# Reading a nanobody interface with LptE

The target is the LPS assembly lipoprotein LptE from Nisaea.

Target sequence: MIKISPIPDRAGQLLRNSLRDKLTPRGVPSQPRYRLDIGLNETRTNLVILKDATSTYSKLRMVATFALVDLQTGKPVQRGQSESTTTFNRVDSDFADLAAEKDARRRAADEISEDIRLRLGLYFNRLRGT

Starting nanobody, numbered sequentially along the chain: QVKLQESGGGLVQPGGSLRLSCASSVPISSILIMGWYRQAPGKQRELVAGIFISGYTFYADSVKGRFTISRDDAKNTVFLQMNSLTTEDTAVYYCNAEIFESGVEYNYWGQGTQVTVSS

Predicted complex (target, then binder):
């Protein structure tokens, strides 16, 4: 029932894919009733810098801001913001650092998509329970 | 505090065009919904057009096909191109932004810009 808007960049594709797995596990709906409009912002912060200018820990903060739009009316019926912060260790290896950052990003996207799934589930349950 | 600055209003003849701008003090890529509203004397403020954080747009029926909303994230600015203006489009036009700060939704408004369509 829900079409998910495109989300730019690599992090956006990870979030969109995780949302599809949770919200449309049986495939994309042929005639969606709703559209989920999402914007994603990502911030990286280095927490510790060694004396040789290398970082040992980094934080990855992802913030998704969203609206659920009823496509019959064109109006938003739910609005919200979901945030996840993950950490990863940095080492003296460019390959290992890239892998750690990718893993942190996947974990953050999974947390955000689960939070959105739960909030949308509560909304749809309220519609059924009068 | 978020500030919105409108510009581009003025006097125009029927059938003419105007382009309104709304500059934002914060990145518009983080703003859930930006839009334009208008208020004519003695009437309630009404939606004209909006743009979601995703880039999808929406319009009031009275302006569809004549008005176009767009944005330029690099300039932190939203535009309203108004074509084929009529006297019924005369109003103060307000820019609006729906923004989340620490999980709480806020609405910010600009000061408004006057659009007058007159012979």
């Amino acid at each position: 029932m829900i079409k998910i808007s495109p989300i730019p960049d690599r992090a956006g594709q990870l979030l969109r894919n995780s949302l599809r797995d949770k919200l449309t596990p049986r495939g994309v709906p042929s005639q969606p009733r709703y559209r989920l409009d999402i914007g994603l912002n990502e911030t990286r912060t280095n927490l510790v810098i060694l004396k040789d200018a290398t970082s040992t820990y980094s934080k990855l903060r992802m913030v998704a801001t969203f609206a659920l739009v009823d496509l019959q009316t064109g109006k938003p019926v739910q609005r919200g913001q979901s945030e996840s912060t993950t950490t990863f260790n940095r080492v003296d290896s460019d390959f290992a650092d890239l892998a750690a950052e990718k893993d942190a990003r996947r974990r953050a996207a999974d947390e955000i998509s689960e939070d959105i799934r739960l909030r949308l589930g509560l909304y749809f349950n309220r519609l059924r329970g009068t | 505090q978020v500030k919105l600055q409108e510009s581009g209003g003025g006097l125009v003849q029927p059938g003419g065009s105007l382009r309104l701008s709304c500059a934002s003090s914060v990145p518009i890529s983080s703003i859930l919904i930006m839009g334009w509203y208008r208020q004519a004397p003695g009437k309630q403020r009404e939606l004209v057009a909006g743009i979601f954080i995703s880039g999808y747009t929406f319009y009031a029926d009275s302006v569809k096909g004549r008005f176009t909303i767009s944005r330029d994230d690099a300039k932190n600015t939203v535009f309203l191109q108004m074509n084929s203006l009529t006297t019924e489009d005369t109003a103060v036009y307000y820019c609006n932004a729906e923004i989340f700060e620490s999980g709480v939704e806020y609405n910010y408004w600009g000061q408004g810009t006057q659009v007058t369509v007159s012979s």

All structures and binding changes here are computed predictions, not laboratory measurements.

## 1. Y56V

The binder's Tyr56, in CDR2, rests against the target's Ser5 and Arg35. Does Y56V enhance predicted binding?

No, it reduces it sharply, and the model cannot place the binder reliably. Short, nonpolar valine probably offers little to these polar neighbours. The starting sequence remains the working design.

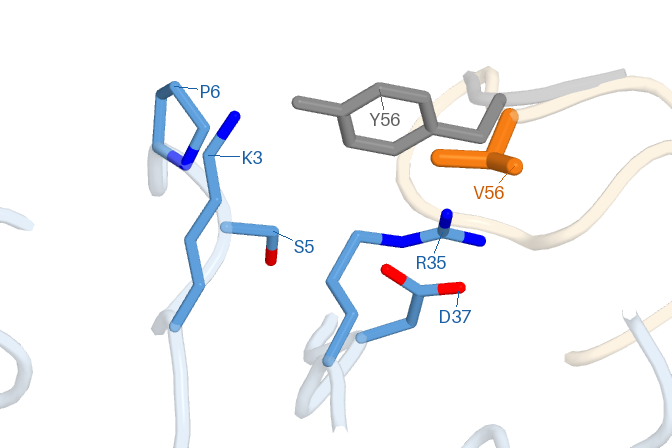
Y56V, laid onto the earlier pose near target Ser5, Arg35 and Asp37, with the old side chain gray, the new one orange and target residues blue. Throughout, dashed lines are the polar contacts of just the one model drawn; some don't hold up in repeat predictions, and the text doesn't count them.

## 2. F52R

Also in CDR2, Phe52 lies against the target's Asp37, Ala67, Val69 and Pro76. With F52R, is the binder predicted to become less sticky?

Yes, far less, and no dependable pose emerges. Arginine might pair with Asp37, but its long, charged side chain probably suits the other three, all nonpolar, poorly. We discard it.

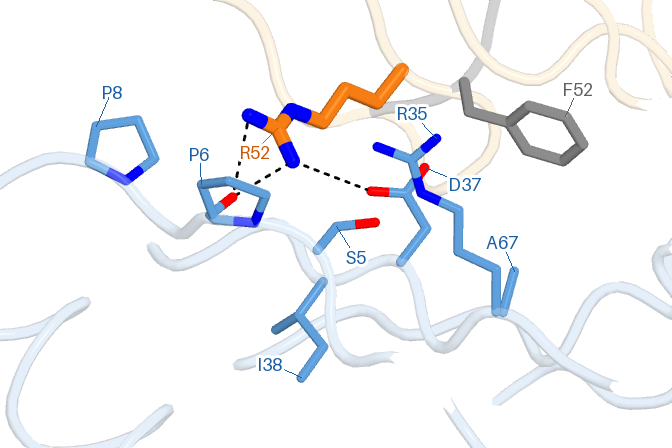
F52R near target Arg35, Asp37 and Ala67.

## 3. Y56N

Suppose Y56N replaces the tyrosine that touches the target's Ser5 and Arg35. What happens to predicted binding?

It improves. Asn56 still meets Arg35 and adds hydrogen bonds to the target's Ser5 and Asp37. Its amide can both donate and accept such bonds, which may explain why it succeeds where valine fails. Elsewhere, the binder's Ile33 gains contact with Pro76, while its Ile53 leaves Thr65. This becomes the working design.

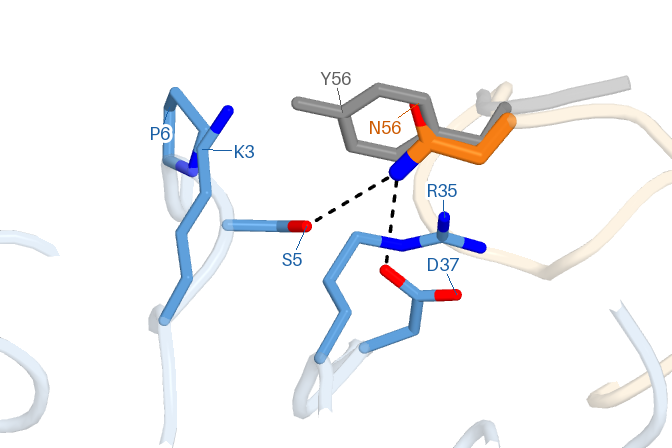
Y56N near target Ser5, Arg35 and Asp37.

## 4. I53V, E101P, S102N

Ile53 in CDR2 sits against the target's Ile38 and Gly39, while Glu101 and Ser102 in CDR3 only graze its Gln81. With I53V, E101P and S102N, does predicted binding drop?

Yes, steeply. The substituted residues keep their contacts, and the binder's Ser29 gains hydrogen bonds to Asn41. However, its Ile33 loses Pro76, and its Phe100 loses Thr65 and Gly80. Proline may distort CDR3, though we cannot single out one substitution. None is retained.

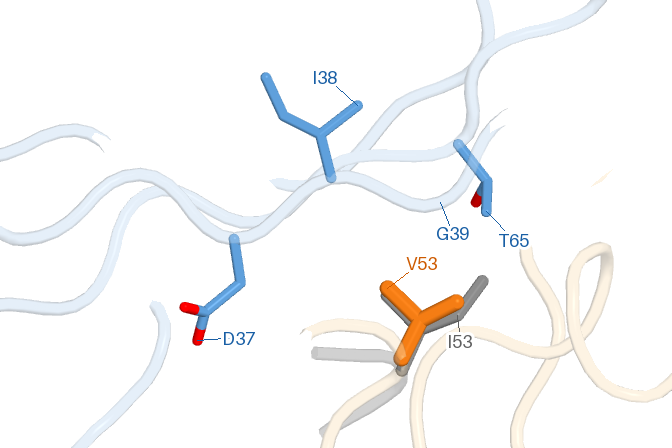
I53V near target Ile38, Gly39 and Thr65.

## 5. S54G, N56Y, F100L

The binder's Ser54 hydrogen-bonds to Asp37, its Asn56 bonds to Ser5 and Asp37, and its Phe100 covers Thr65, Arg79, Gly80 and Gln81. What is your call on S54G, N56Y and F100L: keep, cut or indifferent?

Cut: predicted binding is much worse, with no trustworthy pose. Removing two partners of the target's Asp37 while shrinking a broad aromatic contact plausibly costs too much at once.

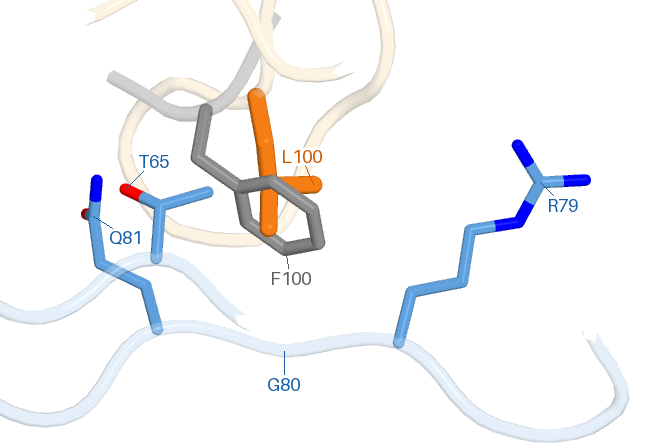
F100L near target Thr65, Arg79, Gly80 and Gln81.

## 6. G103L

Gly103 in CDR3 makes a backbone hydrogen bond to the target's Gln81. Does G103L enhance predicted binding?

No, it is essentially unaltered. Leucine preserves the bond and adds side-chain contact with Gln81, but that exposed, polar partner may offer little reward for nonpolar packing. The working design keeps glycine.

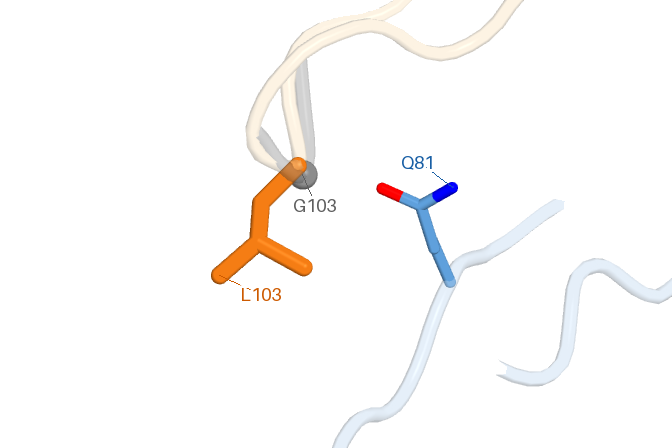
G103L beside target Gln81.

## 7. E98D, S102G, G103Y

In CDR3, Glu98 forms a salt bridge with the target's Arg79, Ser102 brushes its Gln81, and Gly103 bonds to that same glutamine. Do E98D, S102G and G103Y make the modelled binder less sticky?

Yes, much less. Asp98 keeps the salt bridge and Gly102 the light touch, but Tyr103 has no stable contact. The lost backbone bond is a plausible cause, although the other substitutions may contribute. We drop all three.

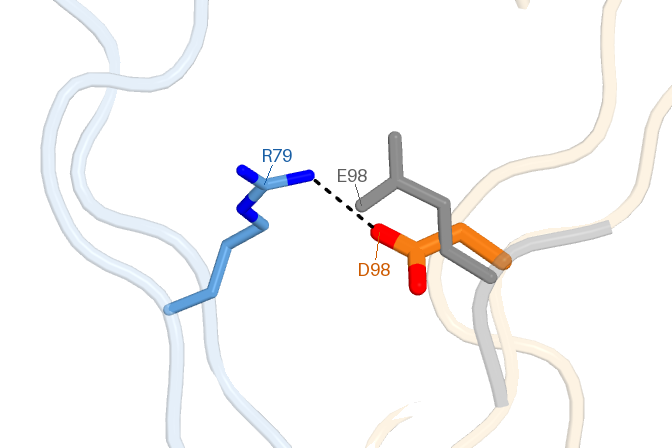
E98D beside target Arg79.

## 8. F52H, N56Y, E105G

The binder's Phe52 spans the patch from Asp37 to Pro76, its Asn56 bonds to Ser5 and Asp37, and Glu105 in CDR3 forms a second salt bridge with Arg79. Suppose we introduce F52H, N56Y and E105G. What should we expect?

Binding would probably weaken greatly, and the pose becomes uncertain. The candidate gives up a favorable amide and a negative charge while making the ring at 52 more polar. Any of these could matter, and the set is rejected.

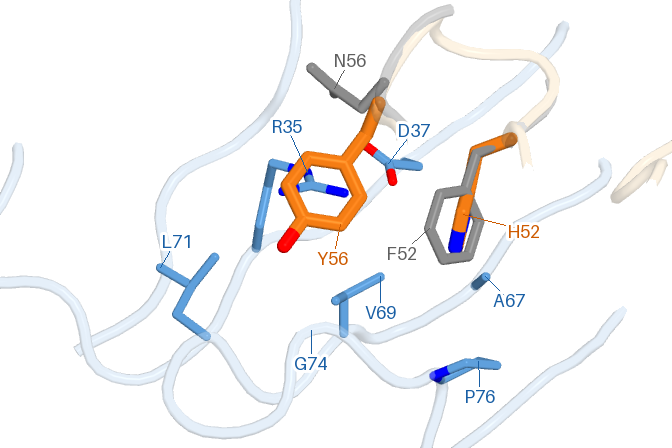
F52H and N56Y, laid onto the earlier pose near target Arg35, Asp37, Ala67 and Pro76.

## 9. L32F, F100G, S102R

Leu32 in CDR1 nestles against the target's Thr65, Phe66, Ala67 and Arg79. The binder's Phe100 covers the adjoining surface, and its Ser102 skims Gln81. With L32F, F100G and S102R, does predicted binding drop?

Yes, drastically, and the model finds no convincing placement. Glycine strips away a large packing surface, and phenylalanine may crowd leucine's site. The working design stands.

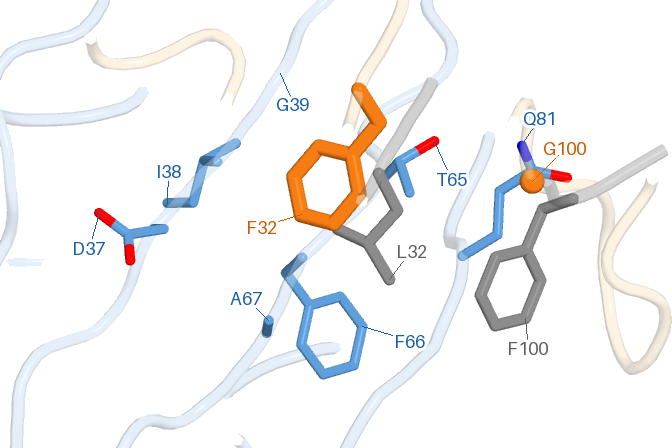
L32F and F100G near target Thr65, Phe66, Ala67 and Gln81.

## 10. S30G, F58Y, G103L

Ser30 in CDR1 has no lasting target contact, Phe58 in CDR2 just reaches the target's Gly74, and the binder's Gly103 bonds to Gln81. Keep, cut or indifferent on S30G, F58Y and G103L?

Keep: predicted binding improves, and all three enter the working design. Tyr58 settles against Gly74 and Lys75, Leu103 both bonds to and leans on Gln81, and Gly30 makes no steady contact. Since G103L alone is neutral, tyrosine's longer reach is an appealing explanation, but no candidate isolates it.

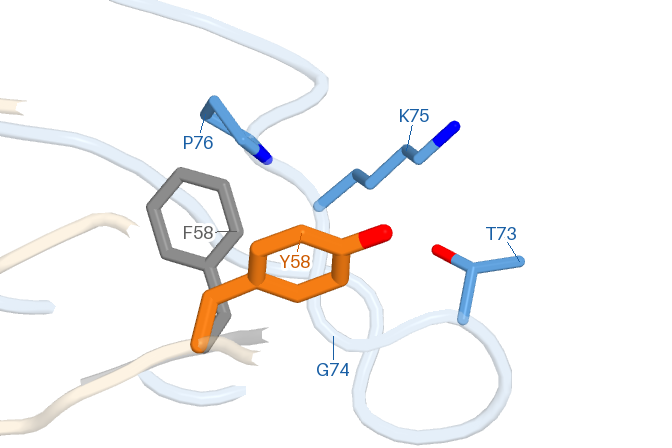
F58Y near target Gly74, Lys75 and Pro76.

## 11. N56Y, Y58F, S102G

The binder's Asn56 bonds to Ser5 and Asp37, its Tyr58 contacts Gly74 and Lys75, and its Ser102 grazes Gln81. Do N56Y, Y58F and S102G enhance predicted binding?

No, they reduce it greatly. Tyr56 touches Ser5 and Arg35 without the hydrogen bonds, Phe58 loses its hold, and Gly102 still grazes Gln81. The binder's Leu32, Ile33 and Phe100 each lose a contact too, suggesting that the loosening spreads. We keep none of them.

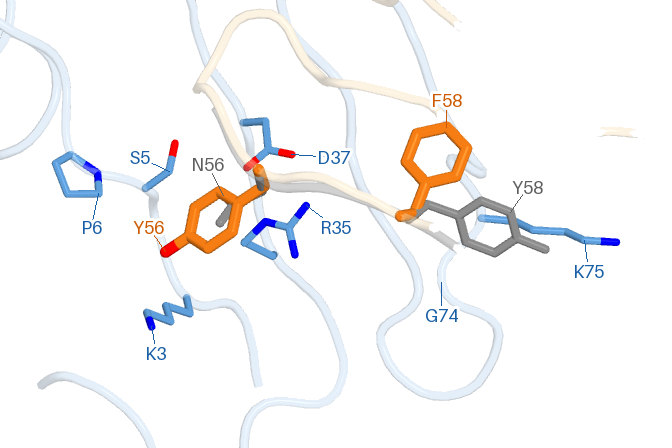
N56Y and Y58F near target Ser5, Arg35, Asp37, Gly74 and Lys75.

## 12. L32G

The binder's Leu32 fits against Thr65, Phe66, Ala67 and Arg79. Does L32G leave it less sticky in the prediction?

Yes, far less. Gly32 only skims Thr65, and the pose shifts. The binder's Phe52 slides from Val69 and Pro76 toward Ile38, Thr65 and Phe66, and its Ile33 loses Pro76. Leucine stays, apparently an anchor that positions its neighbours.

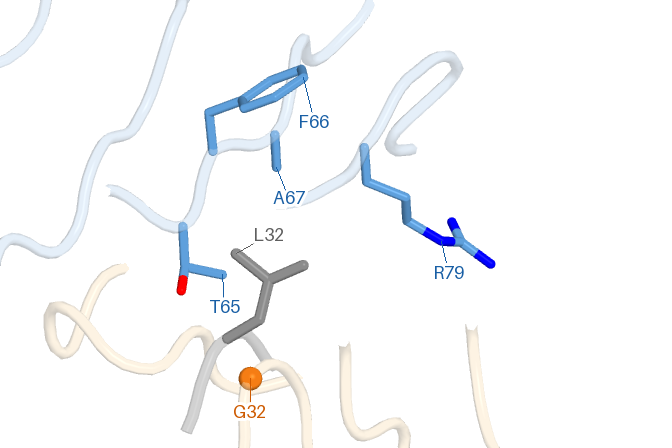
L32G near target Thr65, Phe66, Ala67 and Arg79.

## 13. S54G

Ser54 in CDR2 touches and hydrogen-bonds to the target's Asp37. Suppose S54G is introduced alone. What happens?

Binding is predicted to weaken. Gly54 makes no steady contact, and the binder's Phe52 loses Ala67. Serine's hydroxyl probably helps secure the loop, which glycine may also make more flexible. We retain serine.

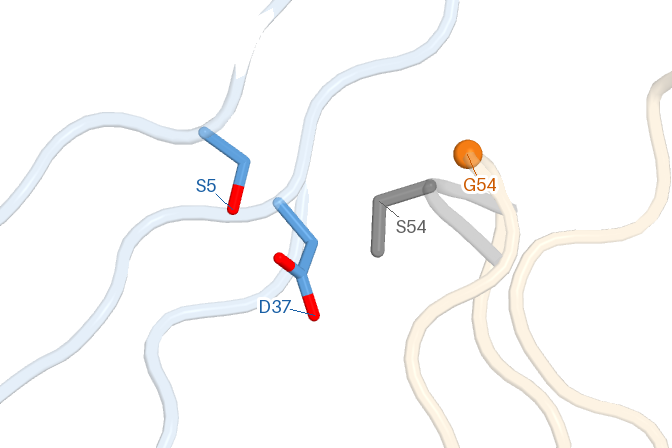
S54G near target Ser5 and Asp37.

## 14. L32P, I53L, S102T

The binder's Leu32 contacts Thr65 through Ala67 and Arg79, its Ile53 meets Ile38 and Gly39, and its Ser102 brushes Gln81. With L32P, I53L and S102T, does predicted binding drop?

Yes, heavily, and the binder adopts a different pose. Pro32 merely grazes Thr65 and Gln81, Leu53 scarcely reaches Asn41, and Thr102 has no stable partner. Losing the leucine anchor could suffice, given L32G, though the others may contribute. The candidate is discarded.

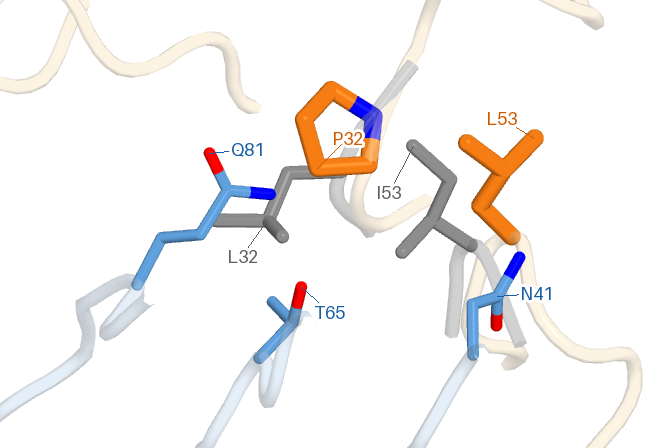
L32P and I53L, with the old binder laid onto the new pose, near target Asn41, Thr65 and Gln81.

## 15. F52T, E101R, S102N

The binder's Phe52 lies on Asp37, Ala67, Val69 and Pro76, while its Glu101 and Ser102 lightly touch Gln81. Your call on F52T, E101R and S102N: keep, cut or indifferent?

Keep: predicted binding improves, giving a new working design. Thr52 surrenders the nonpolar contacts but hydrogen-bonds to Asp37, and the binder's Ser54 moves its bond from Asp37 to the backbone of Ile38. Its Tyr58 gains Pro76, and framework Leu47 meets Lys75. Arg101 only grazes Gln81, and Asn102 grazes Arg61 and Gln81. A small hydroxyl side chain may let CDR2 settle closer, but the three substitutions share the credit.

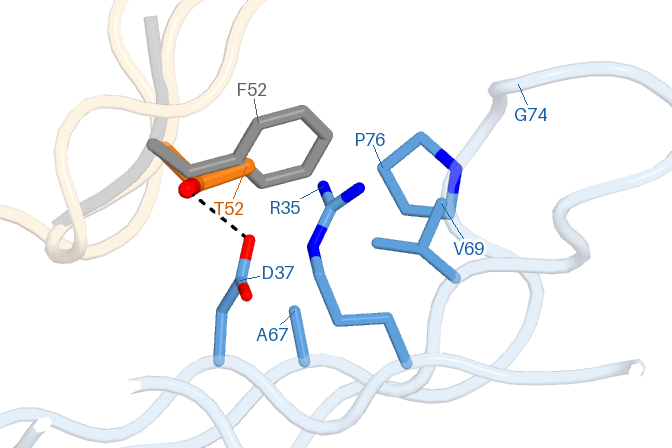
F52T near target Asp37, Ala67, Val69 and Pro76.

## 16. L32I, I33V, L103I

In CDR1, Leu32 contacts the target's Thr65 through Ala67 and Arg79, and Ile33 meets its Pro76. The binder's Leu103 bonds to and rests on Gln81. Do L32I, I33V and L103I enhance predicted binding?

No, they reduce it substantially. Ile32 loses Arg79, Val33 hardly reaches Pro76, and Ile103 keeps only the backbone bond, although the binder's Glu105 gains packing against Arg79. Even conservative changes in branching and length seem to spoil the fit. The working design is unchanged.

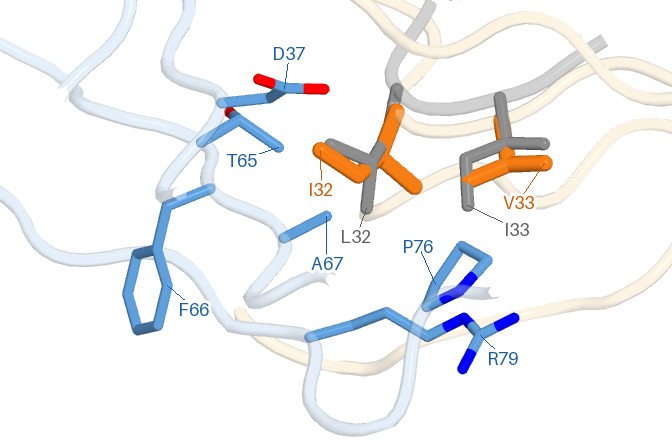
L32I and I33V near target Thr65, Ala67, Pro76 and Arg79.

## What this target wants

The best design is candidate 15, carrying S30G, F52T, Y56N, F58Y, E101R, S102N and G103L. It is predicted to bind far better than the starting nanobody, with a confidently modelled interface.

Final sequence: QVKLQESGGGLVQPGGSLRLSCASSVPISGILIMGWYRQAPGKQRELVAGITISGNTYYADSVKGRFTISRDDAKNTVFLQMNSLTTEDTAVYYCNAEIFRNLVEYNYWGQGTQVTVSS

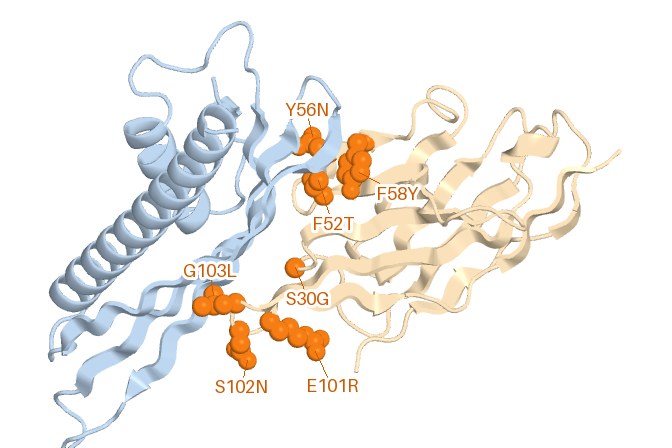
The final complex, with the target pale blue, the binder pale orange and side chains that differ from the start as orange spheres.

Around the target's Asp37, the predictions favor small hydrogen-bonding side chains in CDR2: Thr52, Ser54 and Asn56. Single substitutions support the last two, while Thr52 arrives only in combination.

On the neighbouring strands, they favor well-fitted packing. The binder's Leu32 anchors on Thr65 through Ala67, Ile53 meets Ile38 and Gly39, Ile33 and Tyr58 cover the stretch from Gly74 to Pro76, and Phe100 spans Thr65 and Arg79 through Gln81. In CDR3, acidic Glu98 and Glu105 pair with the target's Arg79, and the backbone at 103 bonds to its Gln81, though their individual contributions are untested.

The predictions argue against glycine at binder positions 32 or 54, arginine at 52, and valine or tyrosine at 56. Every candidate that replaces Leu32, Ile53 or Phe100 also fares much worse, though usually with other substitutions sharing the blame.